# Side-chain swaps in a minibinder against a LytTR family domain

The target was a LytTR family DNA-binding domain-containing protein from an unclassified Lactobacillus.

Target sequence: MLVKFNIDPQFKPTWIAINTDKKTTKLEKMACSIKHLVNDWQIQGSRNNQIKMIPLYEITRFYTQNKYVVCEAGGQTYRIKARIYELNNSLPPNTFIQISSSEIVSLASIDSLTLTKTGCYQVNLTTGETTFTSRRYMQKLRKEFLQ

Starting minibinder: MTILEEIREDKDDVLEDFRMGYEHYGESVRERHPSSALSAFFLNLIEDIKEGDVDKEEVREIVEELVEMVKENAHKDYGVEDYAKDVEEVLEEQ

Co-folded model of the target and the binder:
Amino acid sequence: MLVKFNIDPQFKPTWIAINTDKKTTKLEKMACSIKHLVNDWQIQGSRNNQIKMIPLYEITRFYTQNKYVVCEAGGQTYRIKARIYELNNSLPPNTFIQISSSEIVSLASIDSLTLTKTGCYQVNLTTGETTFTSRRYMQKLRKEFLQ
Amino acid sequence: MTILEEIREDKDDVLEDFRMGYEHYGESVRERHPSSALSAFFLNLIEDIKEGDVDKEEVREIVEELVEMVKENAHKDYGVEDYAKDVEEVLEEQ
């Protein structure tokens, strides 16, 4: 299945269509999953004393900073009232991966992996930023990302 | 595994992550990665103290070891002494 942008002022507000010759049960399940991704899957974060519901598809990563867990979304950082292990257990399957004791990244946000001299991976994100696995999490990342 | 054994294992993971982030990666990663690893450890440790019956002196030793490693090996303190103070306050409340 190909995904492309159709850019035209008539698509305001933005919407998603599945173009097909036949509606199938598999396509109906896929449409349901897309609805969850864009409408239901979100997490509460705070920034500048304001609370915002953040869609998971906008989040590139979660990590601990100072005394809080934060997420990065749309170039902004939001405080999240959850711990890394709680997020790892509650996030939808196949959307995020824990890469260290302190960091979870979006699978969709990983551009590439670079093997380092020490045998761990540098994780290159679609934002142009980099981060790193720890040895404990490297094997899981290799298994899920490179298979 | 006991709570103390889990805390020690987590400490060893944090020390590894800290050294790798500090020694082998670019400056922006050295700033963020050690800070994140220390923060995650102390947040979990404080919760473990509140939830469990931990040996206070062993917790103090573990925290002292982390503080000493940061002081000896890093160009900044990453707030480790503030974290250690928070841990001590929680230990005294138990």
């Amino acid at each position: 299945m190909l995904v492309k942008f159709n850019i035209d002022p008539q698509f305001k507000p933005t919407w998603i269509a599945i173009n097909t010759d036949k509606k199938t049960t598999k396509l109906e399940k896929m449409a349901c999953s897309i609805k969850h991704l864009v409408n239901d899957w979100q997490i509460q974060g705070s920034r500048n004393n304001q609370i915002k519901m953040i869609p998971l598809y906008e989040i590139t990563r979660f990590y601990t900073q100072n005394k809080y867990v934060v997420c990065e979304a749309g170039g902004q950082t939001y405080r999240i009232k959850a711990r890394i292990y709680e997020l790892n257990n509650s996030l939808p399957p196949n959307t995020f991966i824990q890469i260290s004791s302190s960091e979870i990244v979006s699978l969709a946000s990983i551009d590439s992996l670079t093997l380092t001299k020490t045998g761990c991976y540098q994780v290159n994100l679609t934002t142009g930023e980099t981060t790193f696995t720890s040895r404990r999490y490297m094997q899981k990342l290799r298994k899920e990302f490179l298979q | 595994m006991t709570i103390l054994e889990e805390i020690r294992e987590d400490k060893d993971d944090v020390l590894e992550d800290f050294r790798m982030g500090y020694e082998h990666y670019g400056e922006s990663v050295r700033e963020r990665h050690p800070s994140s690893a220390l923060s995650a450890f102390f947040l979990n440790l404080i919760e473990d103290i509140k939830e469990g019956d931990v040996d206070k002196e062993e917790v103090r030793e573990i925290v002292e070891e982390l503080v000493e490693m940061v002081k000896e090996n890093a160009h900044k303190d990453y707030g480790v002494e503030d974290y250690a103070k928070d841990v001590e306050e929680v230990l005294e409340e138990q």

All structures and effects on binding described here were computed, not measured at the bench.

## Round 1: Met20Glu and Gly21Val

Swapping Met20Glu and Gly21Val into the binder's first helix greatly increased predicted affinity. Met20 had rested against the target's Cys120. Glu20 kept that contact, packed against target Thr118 and Phe132, and hydrogen-bonded to Thr116 and Thr118. Val21 also reached Phe132, whereas glycine had made no lasting contact.

Glutamate can accept hydrogen bonds from threonine hydroxyls, and valine offers a nonpolar surface to an aromatic ring, so either swap may have helped. The pair became the baseline.

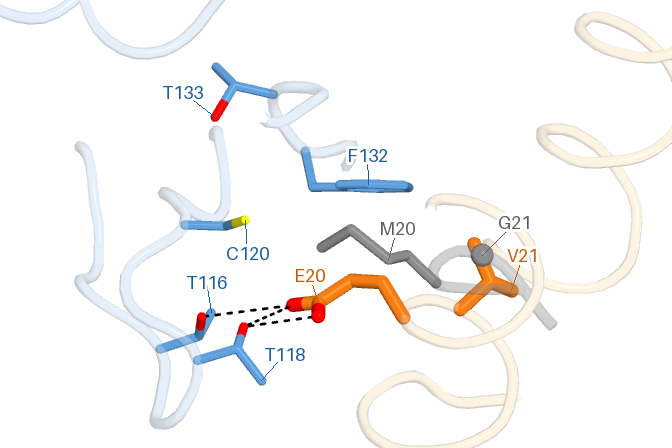
Met20Glu and Gly21Val near target Thr116, Thr118, Cys120 and Phe132, with old side chains gray, new ones orange and target residues blue. Throughout, dashed lines are the polar contacts of just the one model drawn; the description keeps to bonds found in a majority of the models.

## Round 2: Asp10Gly, His24Val and Tyr25Leu

Predicted affinity decreased sharply with Asp10Gly, His24Val and Tyr25Leu, and the binder could no longer be placed reliably. In the baseline, Asp10 formed a salt bridge with target Arg136, His24 lay against Thr118, and Tyr25, in the loop after the first helix, covered Gln122 and Phe132. Trading both rings for aliphatic groups may have spoiled the packing, but no single swap could be blamed. All were dropped.

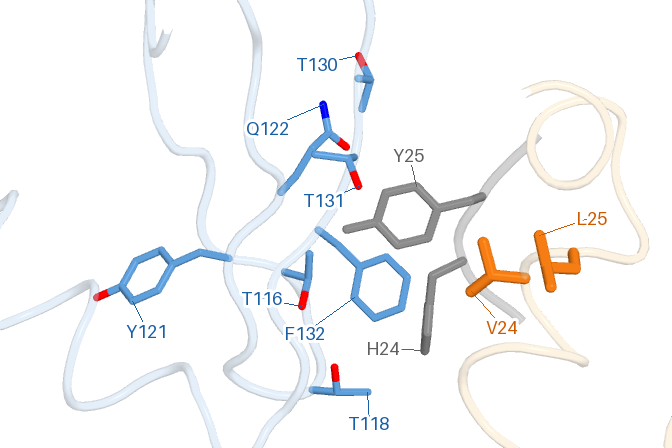
Tyr25Leu and His24Val, overlaid on the baseline pose, near target Thr118, Gln122 and Phe132.

## Round 3: Glu20Lys, Tyr25Trp and Arg32Met

Combining Glu20Lys, Tyr25Trp and Arg32Met caused a large decrease in predicted affinity and left no trustworthy pose. Lysine could not accept the hydrogen bonds that Glu20 had received, and tryptophan enlarged the ring beside target Phe132. On the second helix, methionine lacked the charged tip with which Arg32 had paired with target Glu103 and hydrogen-bonded to Thr131. Any of these could have mattered, and the baseline stood.

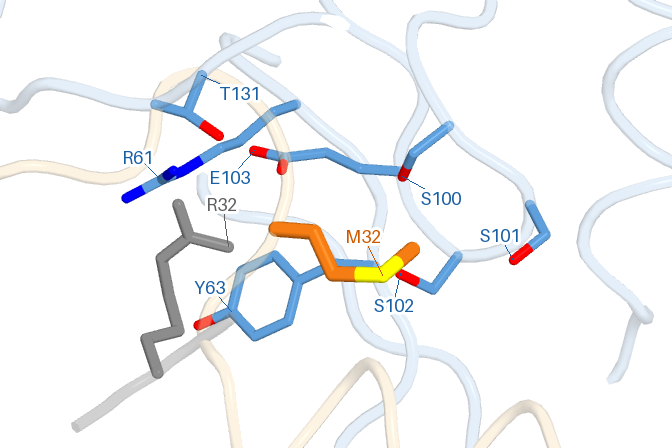
Arg32Met, overlaid on the baseline pose, near target Arg61, Tyr63, Glu103 and Thr131.

## Round 4: Asn44Glu

On its own, Asn44Glu decreased predicted affinity steeply, leaving the binding mode uncertain. Asn44, on the second helix, had hydrogen-bonded to target Arg83. An acid might seem a natural partner for arginine, so the contacts did not explain the loss. The neutral amide may simply have suited this spot better, and it was retained.

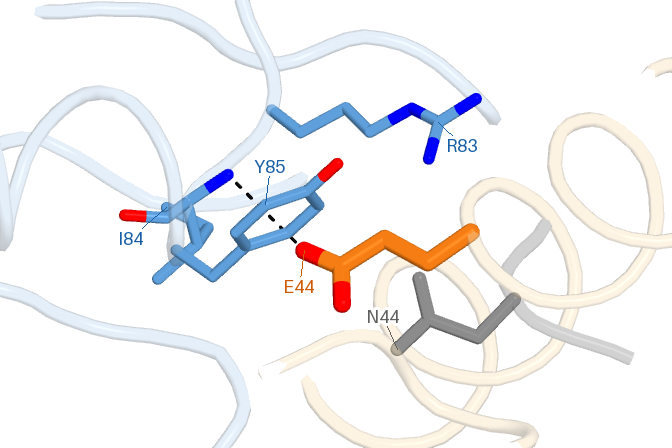
Asn44Glu beside target Arg83, Ile84 and Tyr85.

## Round 5: Asp10Gln, Asp17Gln and Ala40Glu

A large increase in predicted affinity followed Asp10Gln, Asp17Gln and Ala40Glu. Gln10 gave up the salt bridge to target Arg136. Gln17 packed against target Phe132 and Ser134 as aspartate had, but hydrogen-bonded to Ser101 instead of Ser134.

On the second helix, Ala40 had touched target Thr64 and Ser102. Glu40 kept both, reached Ile84, hydrogen-bonded to Thr64 and formed a salt bridge with Arg83. Its carbon stem and charged tip appeared well matched to this mixed surface, although this round did not separate the swaps. All three entered the baseline.

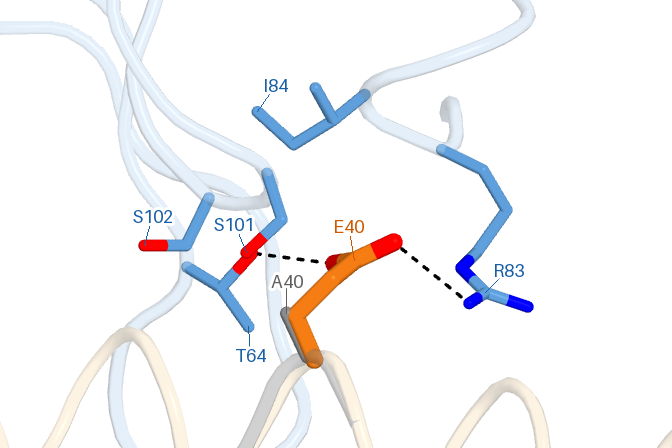
Ala40Glu among target Thr64, Arg83, Ile84 and Ser102.

## Round 6: Gln17Asp and Val29Glu

With Gln17Asp and Val29Glu, predicted affinity decreased. The shorter Asp17 lost the hydrogen bond to target Ser101 and only grazed Phe132 and Ser134. Val29, on the second helix, had packed against Phe132, while Glu29 merely brushed Thr130. Both swaps thinned the cover around that aromatic ring, a plausible cost that new contacts between binder His33 and target Thr131 did not offset. Neither was kept.

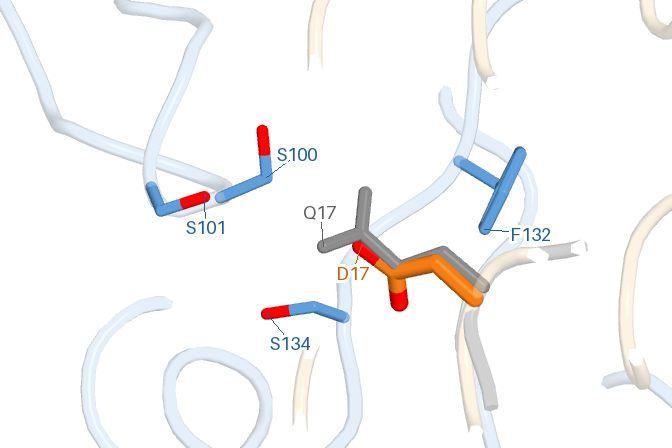
Gln17Asp near target Ser101, Phe132 and Ser134.

## Round 7: Gln10Gly, His24Val and Val29Glu

Gln10Gly, His24Val and Val29Glu together decreased predicted affinity substantially. Position 10 had no persistent contact before or after, though glycine can destabilize a helix. Val24 packed against target Phe132 in place of histidine's contact with Thr118, and Glu29 left the interface. The binder's unchanged Gln17 also lost its hold on target Ser101, Phe132 and Ser134, suggesting a wider shift of the first helix. The baseline was unchanged.

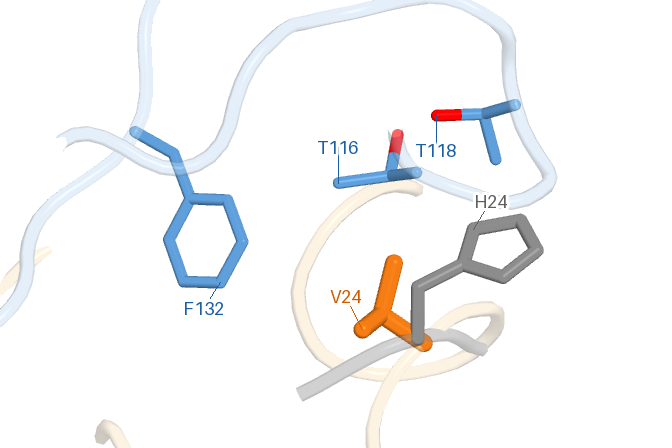
His24Val near target Thr116, Thr118 and Phe132.

## Round 8: Val21Phe, His33Ile and Leu43Asp

Predicted affinity fell far below the baseline with Val21Phe, His33Ile and Leu43Asp, and no dependable complex emerged. Val21 and His33 had both bordered target Phe132, where different shapes may have fitted poorly. Leu43 had lain against target Lys67 and Arg83. Aspartate complemented their charge but offered little surface to their long carbon stems. The effects could not be separated, and the set was discarded.

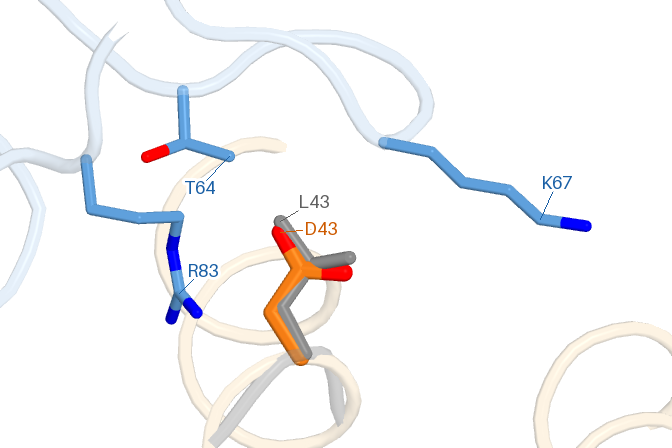
Leu43Asp, overlaid on the baseline pose, near target Thr64, Lys67 and Arg83.

## Round 9: Asp48Leu

The single swap Asp48Leu brought a large decrease in predicted affinity, with no credible pose. Asp48, on the second helix, had made no regular contact with the target, so the interface offered no direct explanation. An effect on the binder's fold or overall charge was possible. Aspartate stayed.

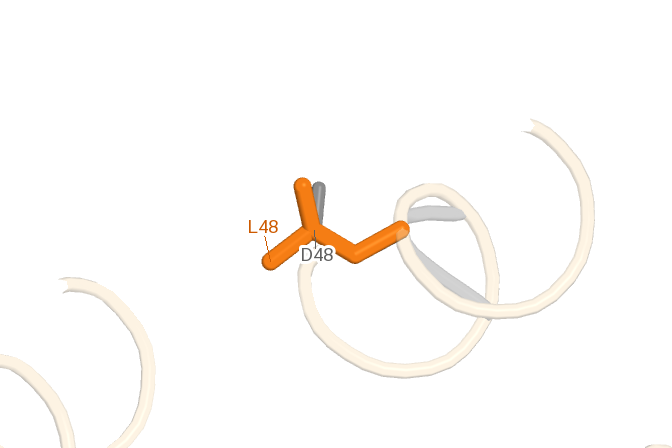
Asp48Leu, overlaid on the baseline pose, with no target residue close enough to draw.

## Round 10: Ala37Gln and Glu40Gly

Pairing Ala37Gln with Glu40Gly decreased predicted affinity considerably. Ala37 had only skimmed target Ser102, and Gln37 gained a hydrogen bond to Ser100. Gly40, however, kept just a backbone hydrogen bond to target Thr64, losing glutamate's packing and its salt bridge to Arg83. Binder Gln17 lost its contacts too. The added bond evidently could not compensate, and both swaps were set aside.

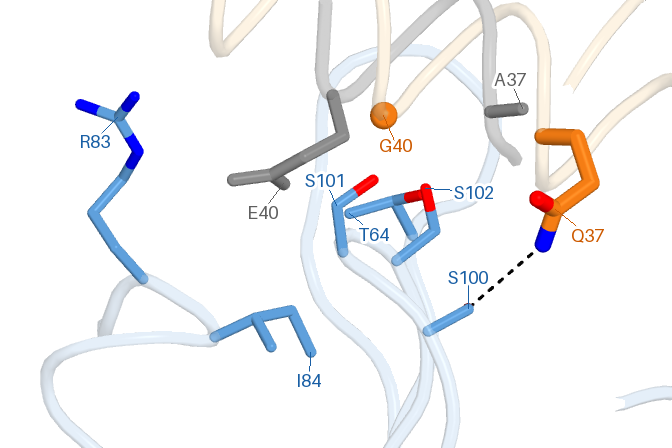
Glu40Gly and Ala37Gln near target Thr64, Arg83, Ile84, Ser100 and Ser102.

## Round 11: Arg32Glu

Reversing a charge with Arg32Glu decreased predicted affinity severely and left the binder's position unresolved. Arg32 had sat near the like-charged target Arg61, which glutamate might have complemented. Yet it had also packed against target Tyr63, hydrogen-bonded to Thr131 and formed a salt bridge with Glu103. Those interactions apparently outweighed any repulsion, and an acid would itself have faced Glu103. Arginine remained.

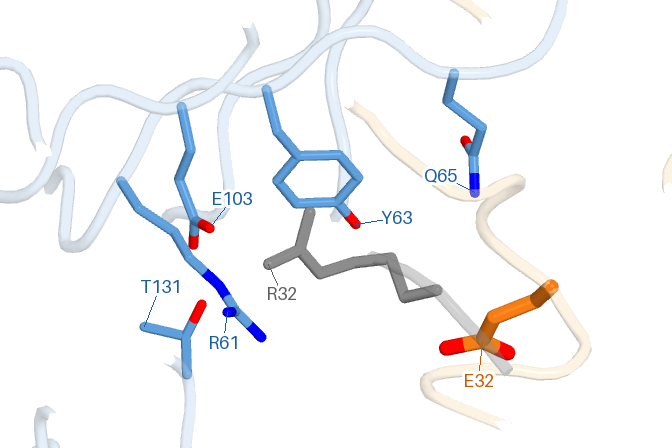
Arg32Glu, overlaid on the baseline pose, near target Arg61, Tyr63, Glu103 and Thr131.

## Round 12: Glu40Gly

Tested alone, Glu40Gly produced a large decrease in predicted affinity. Again only a backbone hydrogen bond to target Thr64 survived at this position, without the Arg83 salt bridge or the packing against Thr64, Ile84 and Ser102. Binder Gln17 also let go of target Ser101 and Ser134, while binder Asp13 moved onto Ser101.

This isolated the value of glutamate over glycine, though some of the difference may have reflected helix stability. Glu40 was kept.

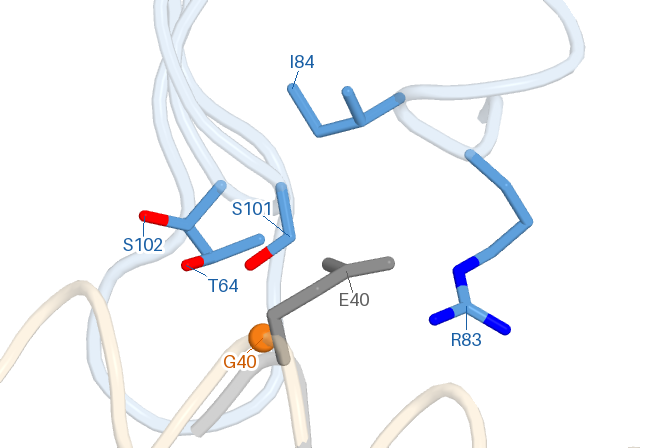
Glu40Gly near target Thr64, Arg83, Ile84 and Ser102.

## Round 13: His33Trp and Lys85Ser

His33Trp and Lys85Ser led to a steep decrease in predicted affinity. Trp33 packed against target Phe132 as histidine had, and position 85, on the fourth helix, stayed clear of the target. Binder Gln17 lost its hydrogen bond to target Ser101, perhaps displaced by the bulkier ring, but the contacts explained little of so large a drop. Neither swap was adopted.

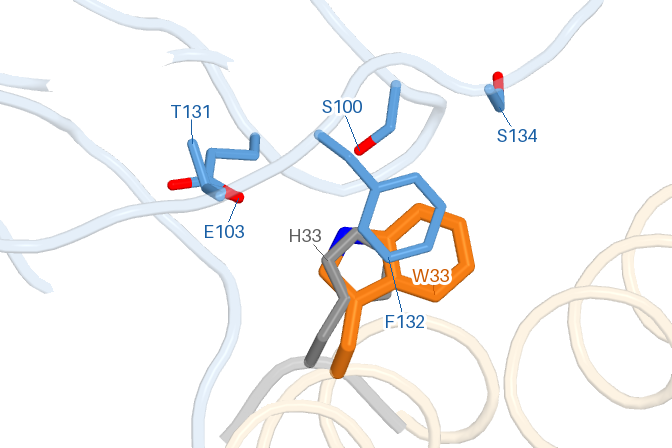
His33Trp near target Thr131, Phe132 and Ser134.

## Round 14: Glu47Asp

Shortening an acid on the second helix with Glu47Asp increased predicted affinity. Glu47 had formed a salt bridge with target Arg83 and a hydrogen bond to Tyr85, and Asp47 kept only the salt bridge. The contacts therefore did not account for the gain, although a shorter side chain may give up less freedom on binding. Asp47 joined the baseline.

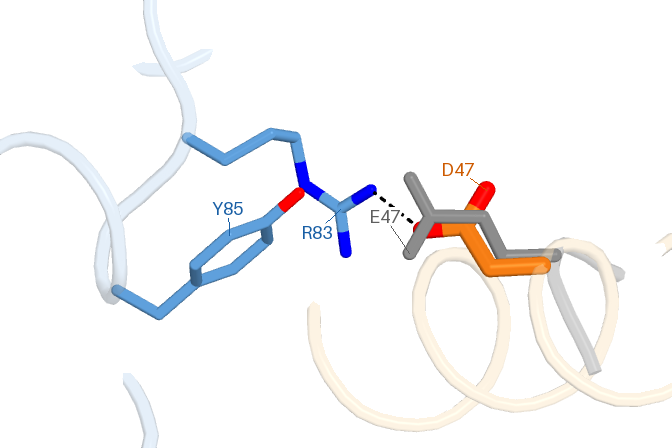
Glu47Asp beside target Arg83 and Tyr85.

## Round 15: Ser36Ile, Leu43Met and Asn44Asp

Predicted affinity decreased heavily with Ser36Ile, Leu43Met and Asn44Asp, and the model gave no reliable pose. Isoleucine lacked the hydroxyl with which Ser36 had hydrogen-bonded to the backbone of target Thr64. Methionine reshaped the surface facing target Lys67 and Arg83, and Asp44 again put an acid in place of the amide beside Arg83. The individual effects were unknown, and none of the swaps was carried forward.

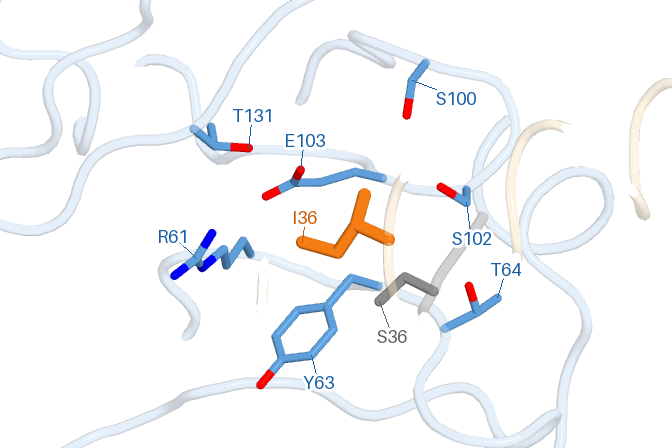
Ser36Ile, overlaid on the baseline pose, near target Tyr63, Thr64 and Ser102.

## Round 16: Glu16Asp

Glu16Asp left predicted affinity essentially unchanged. Glu16, on the first helix, had packed against target Arg135 and formed a salt bridge with it, whereas Asp16 hardly reached it. A new salt bridge between binder Glu6 and target Arg136 may have made up the difference. With no clear gain, the baseline kept Glu16.

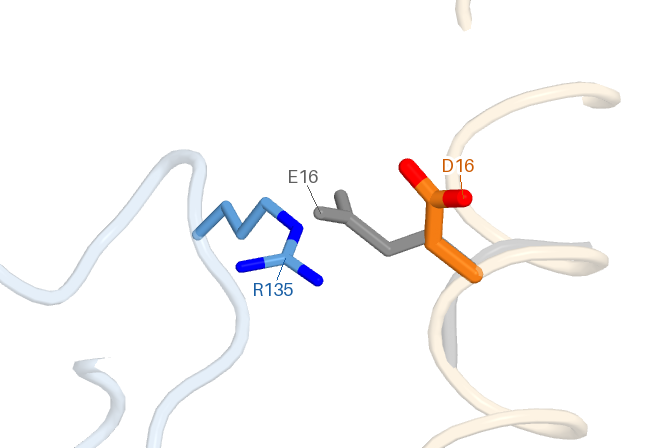
Glu16Asp beside target Arg135.

## Round 17: Ala37Ser

Adding a hydroxyl through Ala37Ser decreased predicted affinity. Both residues made only glancing contact with target Ser102, and serine gained no hydrogen bond. An unpaired hydroxyl or serine's weaker preference for helices may have been responsible, but the contacts did not settle it. Alanine was retained.

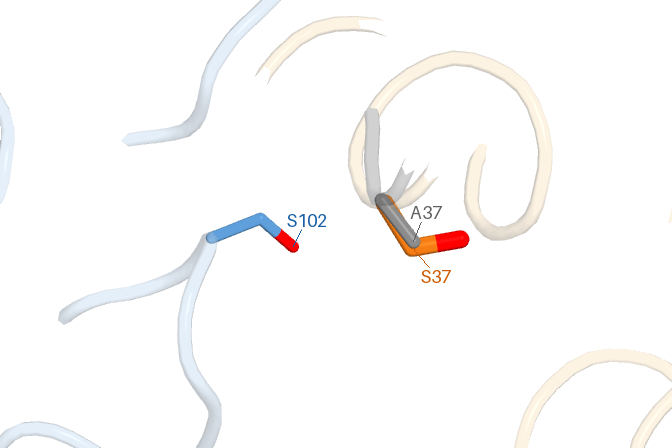
Ala37Ser beside target Ser102.

## Round 18: Glu16His, Ser36Gly and Leu43Arg

A large decrease in predicted affinity accompanied Glu16His, Ser36Gly and Leu43Arg. His16 exchanged the salt bridge to target Arg135 for a hydrogen bond and also touched Cys120. Gly36 lost the bond to the backbone of target Thr64. Arg43 hydrogen-bonded to the backbone of target Lys67 but brought positive charge close to Arg83.

Binder Ser39 and Asp86 also lost their hydrogen bond and salt bridge, respectively, to target Lys67. Repulsion and lost anchoring probably both contributed, and the baseline held.

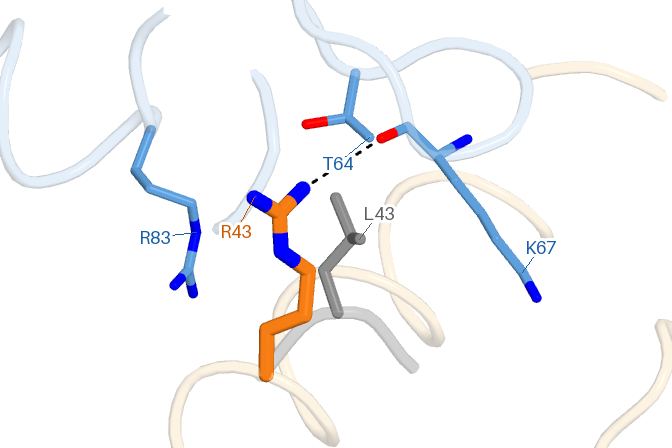
Leu43Arg near target Thr64, Lys67 and Arg83.

## The best design

The round 14 design finished best, with a confidently modelled interface and far higher predicted affinity than the start. It carried Asp10Gln, Asp17Gln, Met20Glu, Gly21Val, Ala40Glu and Glu47Asp.

Final sequence: MTILEEIREQKDDVLEQFREVYEHYGESVRERHPSSALSEFFLNLIDDIKEGDVDKEEVREIVEELVEMVKENAHKDYGVEDYAKDVEEVLEEQ

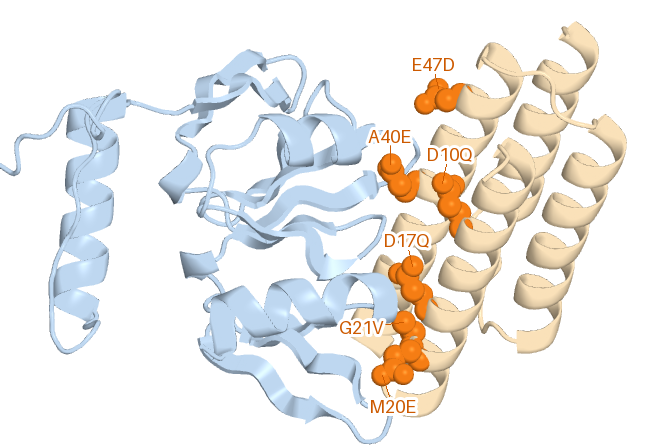
The final complex, with the target pale blue, the binder pale orange and side chains that differ from the start as orange spheres.

## What this target wants from a binder

The predictions favored close packing around target Phe132, supplied by binder Gln17, Glu20, Val21, Tyr25 and His33, with Glu20 and His24 also meeting target Thr118. Most evidence here came from combined swaps, so it supported the arrangement more than any one residue.

Around target Arg83, they favored glutamate at binder position 40, a short acid at 47, a neutral amide at 44 and, less certainly, leucine at 43. Position 32 did best with arginine facing target Glu103. Small residues suited positions 36 and 37, with serine bonding to the backbone of target Thr64 and alanine beside Ser102. Position 16 tolerated either acid.

The predictions argued against glycine at 40, glutamate at 32 or 44, serine at 37 and leucine at the noncontacting position 48. More tentatively, they disfavored larger rings or an acid at 29 near target Phe132, and positive charge beside target Arg83.